The target was an HTH cro/C1-type domain-containing protein from Slackia, with the sequence: MGMKSWMQQAREAAGLTTIECAKALLLSEKEYLIRENNPGMLTIDELVALSFELNDESRRIIVEGVRSAIL

The starting antibody Fv, its heavy chain (HC) and light chain (LC) each numbered sequentially, was: VH: EVQLVESGGGVVQPGGSLRLSCAASGFTLSDYFTHWVRQAPGKGLEWVSVISARSGSTYYADSVKGRFSISRDDSKNSLYLQMNSLRTEDTALYYCAKVQLIKDDSTGHRLYFIDVWGQGTTVTVSS VL: QSVLTQPPSASGTPGQRVTISCSGSSSIMAYSRVNWYQQLPGTAPKLLIYSNNKRPSGVPDRFSGSKSGTSASLAISGLQSEDEADYYCAALDVDLGLVFGGGTKLTVL

All structures and binding effects described here were predicted by computation, and none is an experimental observation.

## Variant 1

After HC F33W, Y59T and L111R, the predicted affinity was far lower than that of the starting design, which remained the incumbent. HC W33 kept target A49 and F52 but lost E53, HC T59 hydrogen-bonded to target R59 instead of packing against it, and HC R111 stayed peripheral. HC H35 and Y112 both lost contact with target F52, suggesting that the bulkier tryptophan may have disturbed the packing around that ring.

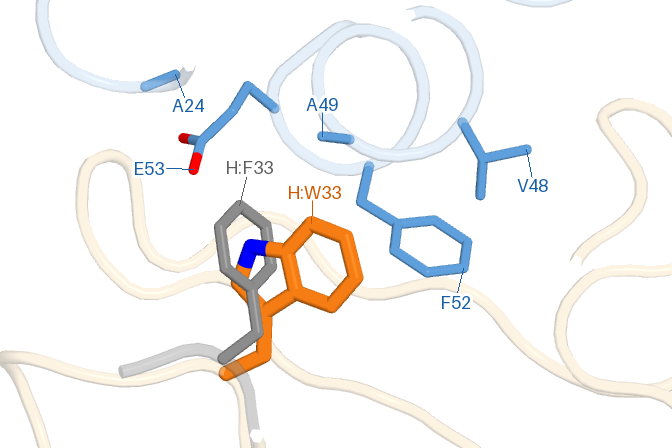
HC F33W is shown with the old side chain in gray, the new one in orange and target A24, V48, A49, F52 and E53 in blue. These views use one predicted model apiece and draw its polar contacts as dashes; the description keeps to bonds found in a majority of the models.

## Variant 2

The variant combining HC Y112N with LC D93V and V94F was predicted to bind far less strongly than the incumbent. No reliable complex emerged, so only the former contacts could be interpreted. HC Y112 had rested against target D45, A49 and F52, and LC V94 among target L47, V48, I62, V63 and V66, whereas LC D93 had been marginal. Removing the tyrosine ring or crowding the valine's hydrophobic site could each have been responsible.

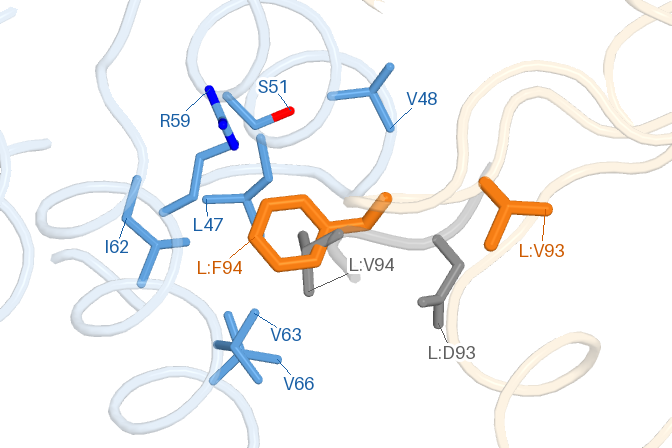
LC V94F and D93V are shown with target L47, V48, I62, V63 and V66.

## Variant 3

With HC H109R and LC Y31L and S32V, modelled binding deteriorated sharply. HC R109 retained the histidine's contact with target T43 but not with E46, despite its complementary charge. LC L31 lay against target I70 rather than I44, which LC V32, like the serine, only grazed. LC V94 also lost target V66. Packing appeared to have suffered on both chains, although no single mutation could be blamed.

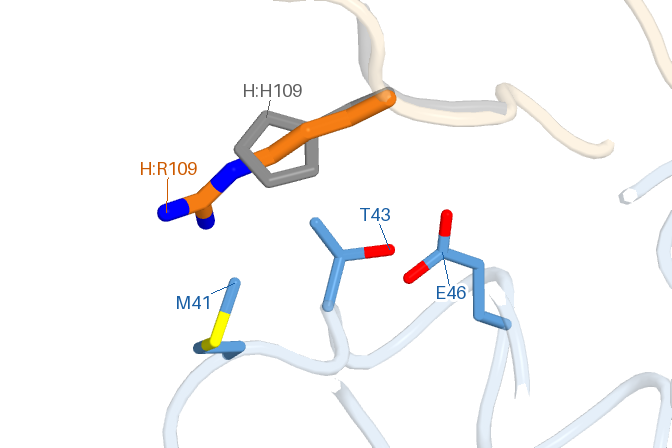
HC H109R is shown with target M41, T43 and E46.

## Variant 4

After HC F33D and Y112R, the computed affinity was far lower, and the binder could not be placed with confidence. Both original rings had covered target A49 and F52. Burying charged groups against such a nonpolar surface is costly, which plausibly explained the result.

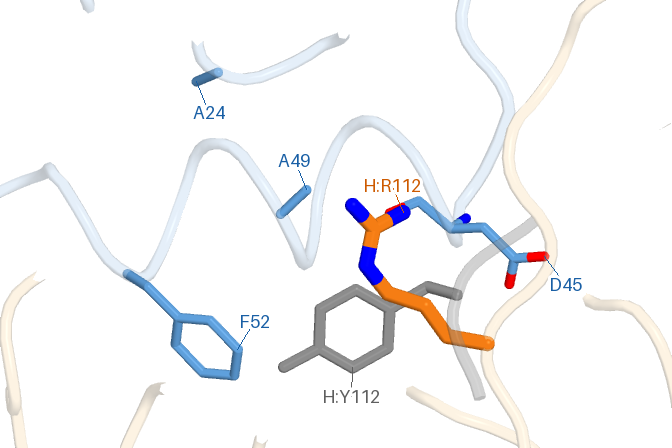
HC Y112R is shown with target A24, D45, A49 and F52.

## Variant 5

The LC R33D and D95E variant was predicted to bind more strongly than the starting design and became the incumbent. LC R33 had scarcely reached target T43 and D45, whereas LC D33 packed against D45 and hydrogen-bonded to it through its own backbone. LC E95 preserved the salt bridge to target R67 but gave up packing on V63.

The contacts did not readily explain the gain. Two negative charges now lay close together, HC Y112 lost its hold on target D45, and HC F33 lost target A49.

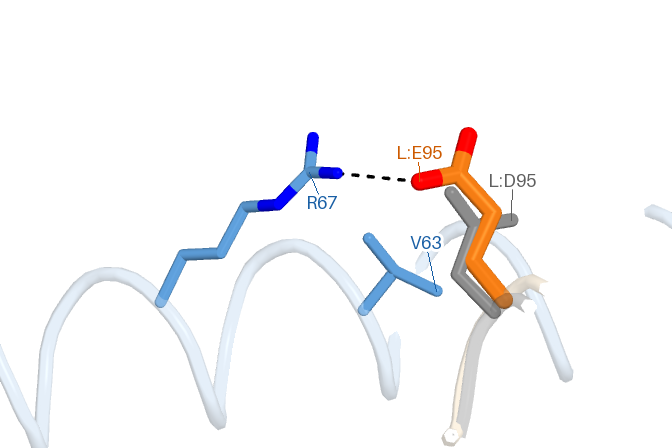
LC D95E is shown with target V63 and R67.

## Variant 6

Following LC D33T and G97L, predicted binding deteriorated. LC T33 lost the aspartate's packing and backbone hydrogen bond with target D45, which returned to HC Y112. LC L97 only brushed target R59, as the glycine had brushed F52. Hydrogen bonds from HC S57 to target E53 and from HC T58 to target R59 also disappeared, so the cost may have arisen at either mutated site.

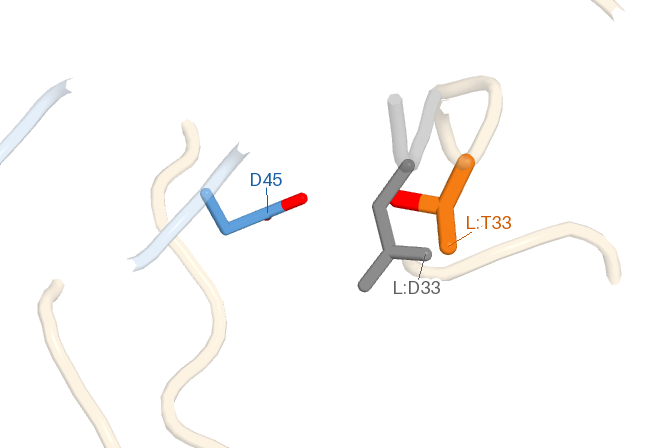
LC D33T is shown with target D45.

## Variant 7

After HC F33W and LC S32A, the expected affinity was far lower than the incumbent's. Locally, both residues added packing, HC W33 on target A49 and LC A32 on target I44. However, HC H35 lost target F52, HC S52 no longer packed on target E53, and HC T58 lost its bond to target R59. Both tryptophan variants had thus separated HC H35 from target F52, strengthening the inference that the larger ring fitted poorly.

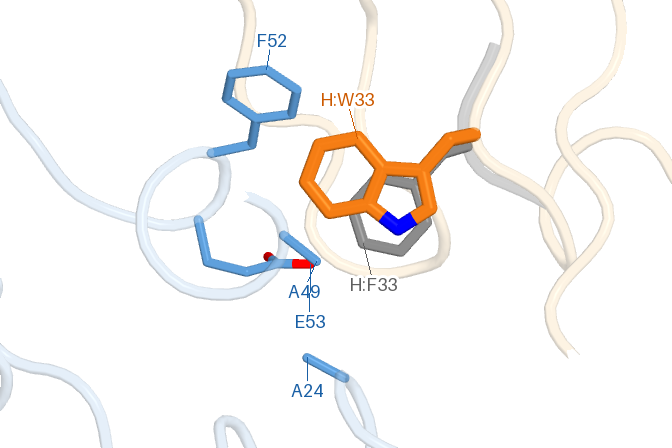
HC F33W is shown with target A24, A49, F52 and E53.

## Variant 8

The HC T58V and Y112K variant was computed to bind far less strongly and gave no dependable structure. HC T58 had bonded to target R59 through its backbone, which valine could in principle also do. The likelier cause was therefore the lysine, which replaced an aromatic ring on target A49 and F52 with a flexible, charged chain.

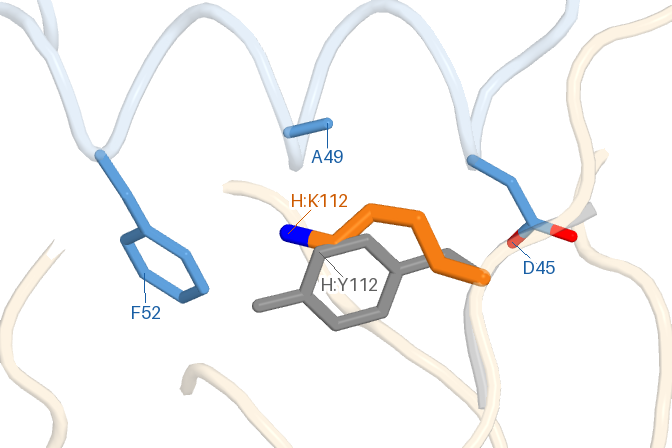
HC Y112K is shown with target D45, A49 and F52.

## Variant 9

With HC A53N and LC S32Y, modelled binding deteriorated greatly, and the arrangement of the complex was uncertain. HC A53 had made only glancing contact with target E53, as had LC S32 with target I44 and D45. Both replacements were larger, so one or both sites may have lacked room for them.

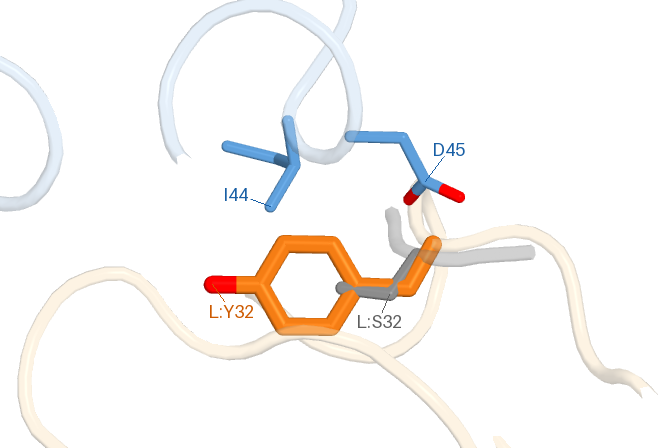
LC S32Y is shown with target I44 and D45, with the variant superimposed on the incumbent's pose.

## Variant 10

After HC S57F and Y59M, the predicted affinity was far lower. HC S57 had packed on target E53 and hydrogen-bonded to its backbone, whereas phenylalanine, lacking a hydroxyl, lay against target N55. HC M59 kept target F52 but lost R59, and LC D33 lost its backbone bond to target D45. Nonpolar side chains seemed poorly matched to the polar surface around target E53 and R59.

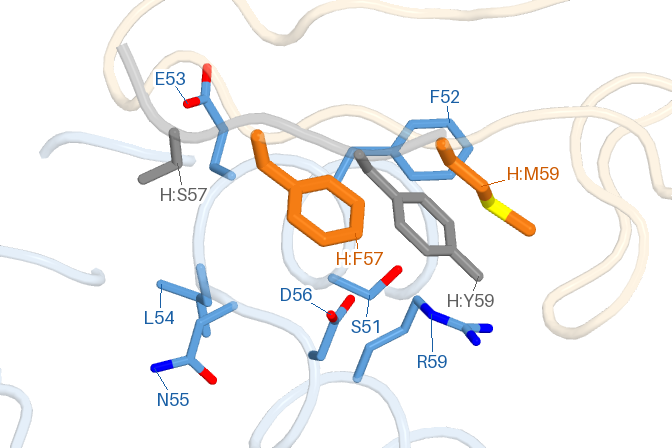
HC S57F and Y59M are shown with target F52, E53, N55 and R59.

## Variant 11

The variant carrying HC S55L, S57L and Y112F was predicted to bind far less strongly than the incumbent. HC L55 reached target L16, and HC L57 lay on target E53 and L54, but the serines' hydrogen bonds to E53 were gone. HC F112 contacted target L25, D45, E46 and A49 while leaving F52. HC H35 also lost target F52, and HC H109 lost target E46. The new packing apparently could not compensate, although the effect of HC Y112F alone remained unknown.

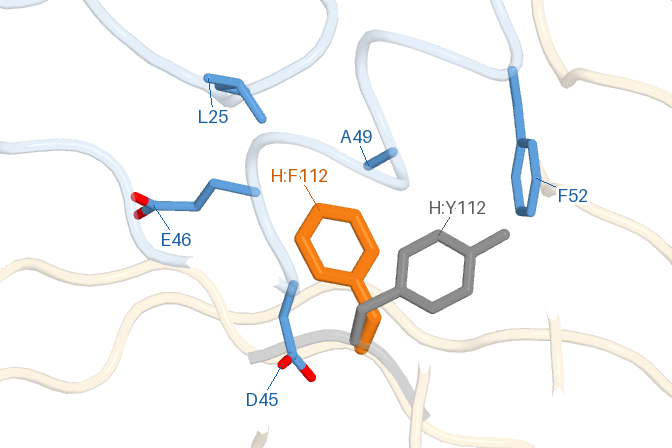
HC Y112F is shown with target L25, D45, E46, A49 and F52.

## Variant 12

Following HC S55T and Y59D, computed binding improved, and both mutations were carried forward. HC T55 kept the serine's hydrogen bond to target E53, added backbone-mediated bonds with it and packed on target L16. HC D59 preserved the tyrosine's contacts with target F52 and R59 and formed a salt bridge to the latter, despite the nearby negative charge of target D56. The framework residue HC W47 also came against target F52.

Threonine probably suited its site by supplying a methyl group without sacrificing the hydroxyl, as leucine had. Aspartate offered a charge that threonine and methionine at HC 59 had lacked. The two contributions were not separated.

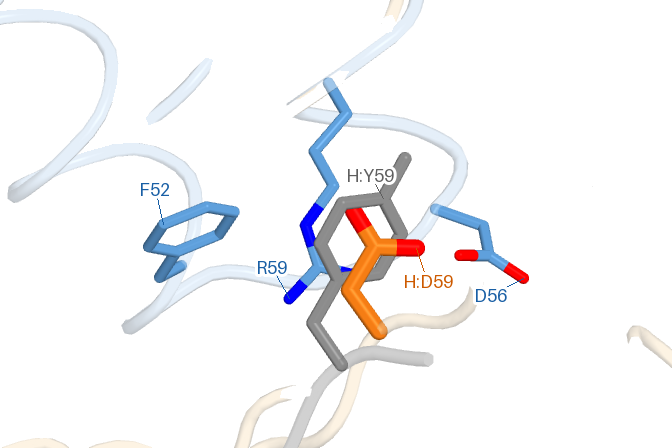
HC Y59D is shown with target F52, D56 and R59.

## Variant 13

After HC V50G and L101V, the modelled affinity was far lower than that of the new incumbent. HC V101 still reached target L26, but HC G50 retained little of the valine's contact with target F52. HC S57 lost its hydrogen bond to target R59, and HC D59 its packing there. Glycine may have left a cavity beside target F52 and loosened the adjoining binder loop.

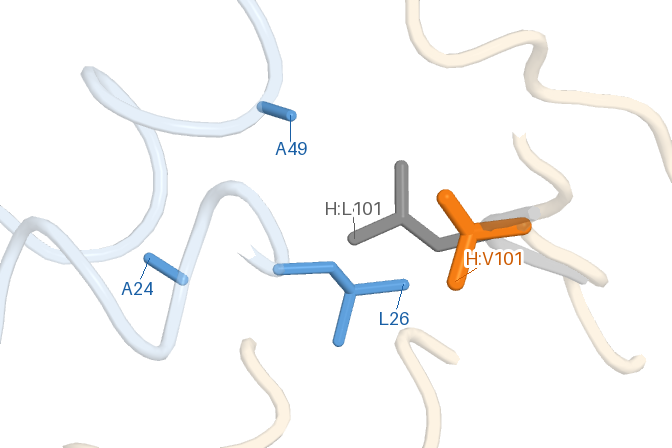
HC L101V is shown with target A24, L26 and A49.

## Variant 14

The variant with HC T34M and R54L and LC S32A was predicted to bind more strongly and became the incumbent. HC R54 had packed on target A24 and E53. The leucine lay along target E20, K23 and A24, presumably using their aliphatic portions, and kept the backbone bond to E53. LC A32 packed on target I44 as LC V94 left it, while HC 34 made no persistent target contact before or after.

The credit could not be assigned to one mutation. Nevertheless, the presence of LC S32A here suggested that HC F33W had been the liability in variant 7.

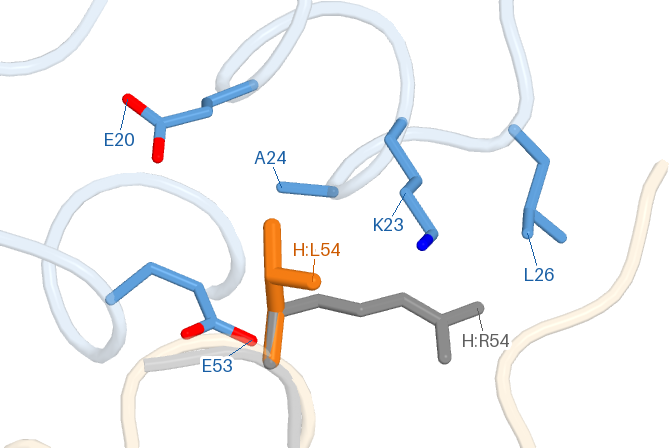
HC R54L is shown with target E20, K23, A24, L26 and E53.

## Variant 15

With HC R110I and LC L92M, predicted binding remained comparable, and the incumbent was retained. HC I110 lost the arginine's hydrogen bonds to the backbone of target L25 and L26, but packed on both residues and kept its own backbone bond to target E46. HC K103 gained packing and a hydrogen bond at target L26, possibly offsetting the loss. LC M92 contacted target D45 and V48, as the leucine had.

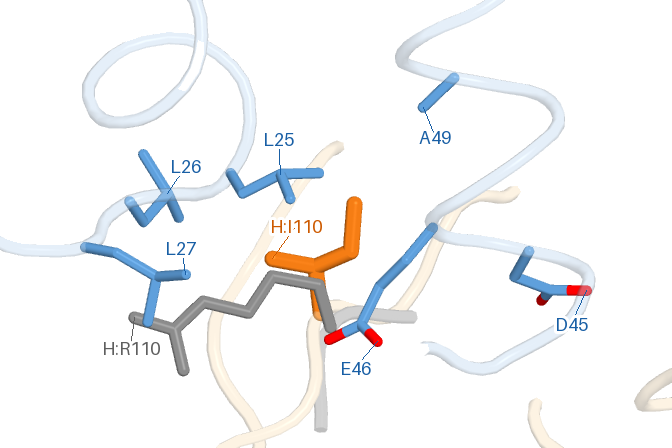
HC R110I is shown with target L25, L26, L27, D45, E46 and A49.

## The resulting design and the target's preferences

The best design overall was variant 14, which was predicted to bind far more strongly than the starting design, through a confidently modelled interface. It carried HC T34M, R54L, S55T and Y59D together with LC S32A, R33D and D95E.

Its sequence was: VH: EVQLVESGGGVVQPGGSLRLSCAASGFTLSDYFMHWVRQAPGKGLEWVSVISALTGSTDYADSVKGRFSISRDDSKNSLYLQMNSLRTEDTALYYCAKVQLIKDDSTGHRLYFIDVWGQGTTVTVSS VL: QSVLTQPPSASGTPGQRVTISCSGSSSIMAYADVNWYQQLPGTAPKLLIYSNNKRPSGVPDRFSGSKSGTSASLAISGLQSEDEADYYCAALDVELGLVFGGGTKLTVL

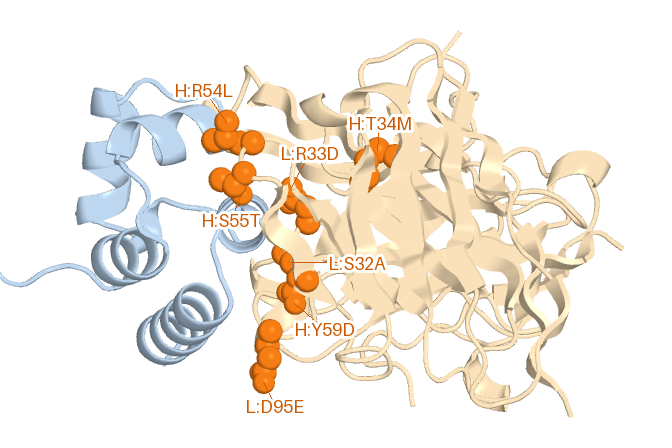
The whole final complex is shown with the target in pale blue, the binder in pale orange and the side chains that differ from the start as orange spheres.

The predictions favored a closely fitted enclosure for target F52, formed by HC F33, H35, W47, V50, S52 and Y112. Next to it, they favored small hydroxyl-bearing residues at HC 55 and 57 around target E53, an aspartate at HC 59 opposite target R59, and a leucine at HC 54 against the target helix bearing E20, K23 and A24. HC L101, H109 and R110 covered the region of target L26, T43 and E46, where isoleucine also appeared acceptable at HC 110.

On the light chain, the favored design placed a small alanine at LC 32 and a tyrosine at LC 31 against target I44, aliphatic residues at LC 92 and 94 on the hydrophobic surface around target V48, and an acidic residue at LC 95 opposite target R67. It also had aspartate at LC 33, a choice that charge alone would not have suggested beside target D45.

The predictions disfavored variants with tryptophan or aspartate at HC 33, any tested replacement of HC Y112, glycine at HC 50, bulky nonpolar residues at HC 55 or 57, or enlargement of LC 32 or 94. Because every variant combined mutations, these preferences for individual positions remained inferences. In general, added packing was favored when the enclosure of target F52 and hydrogen bonding to target E53 were both preserved.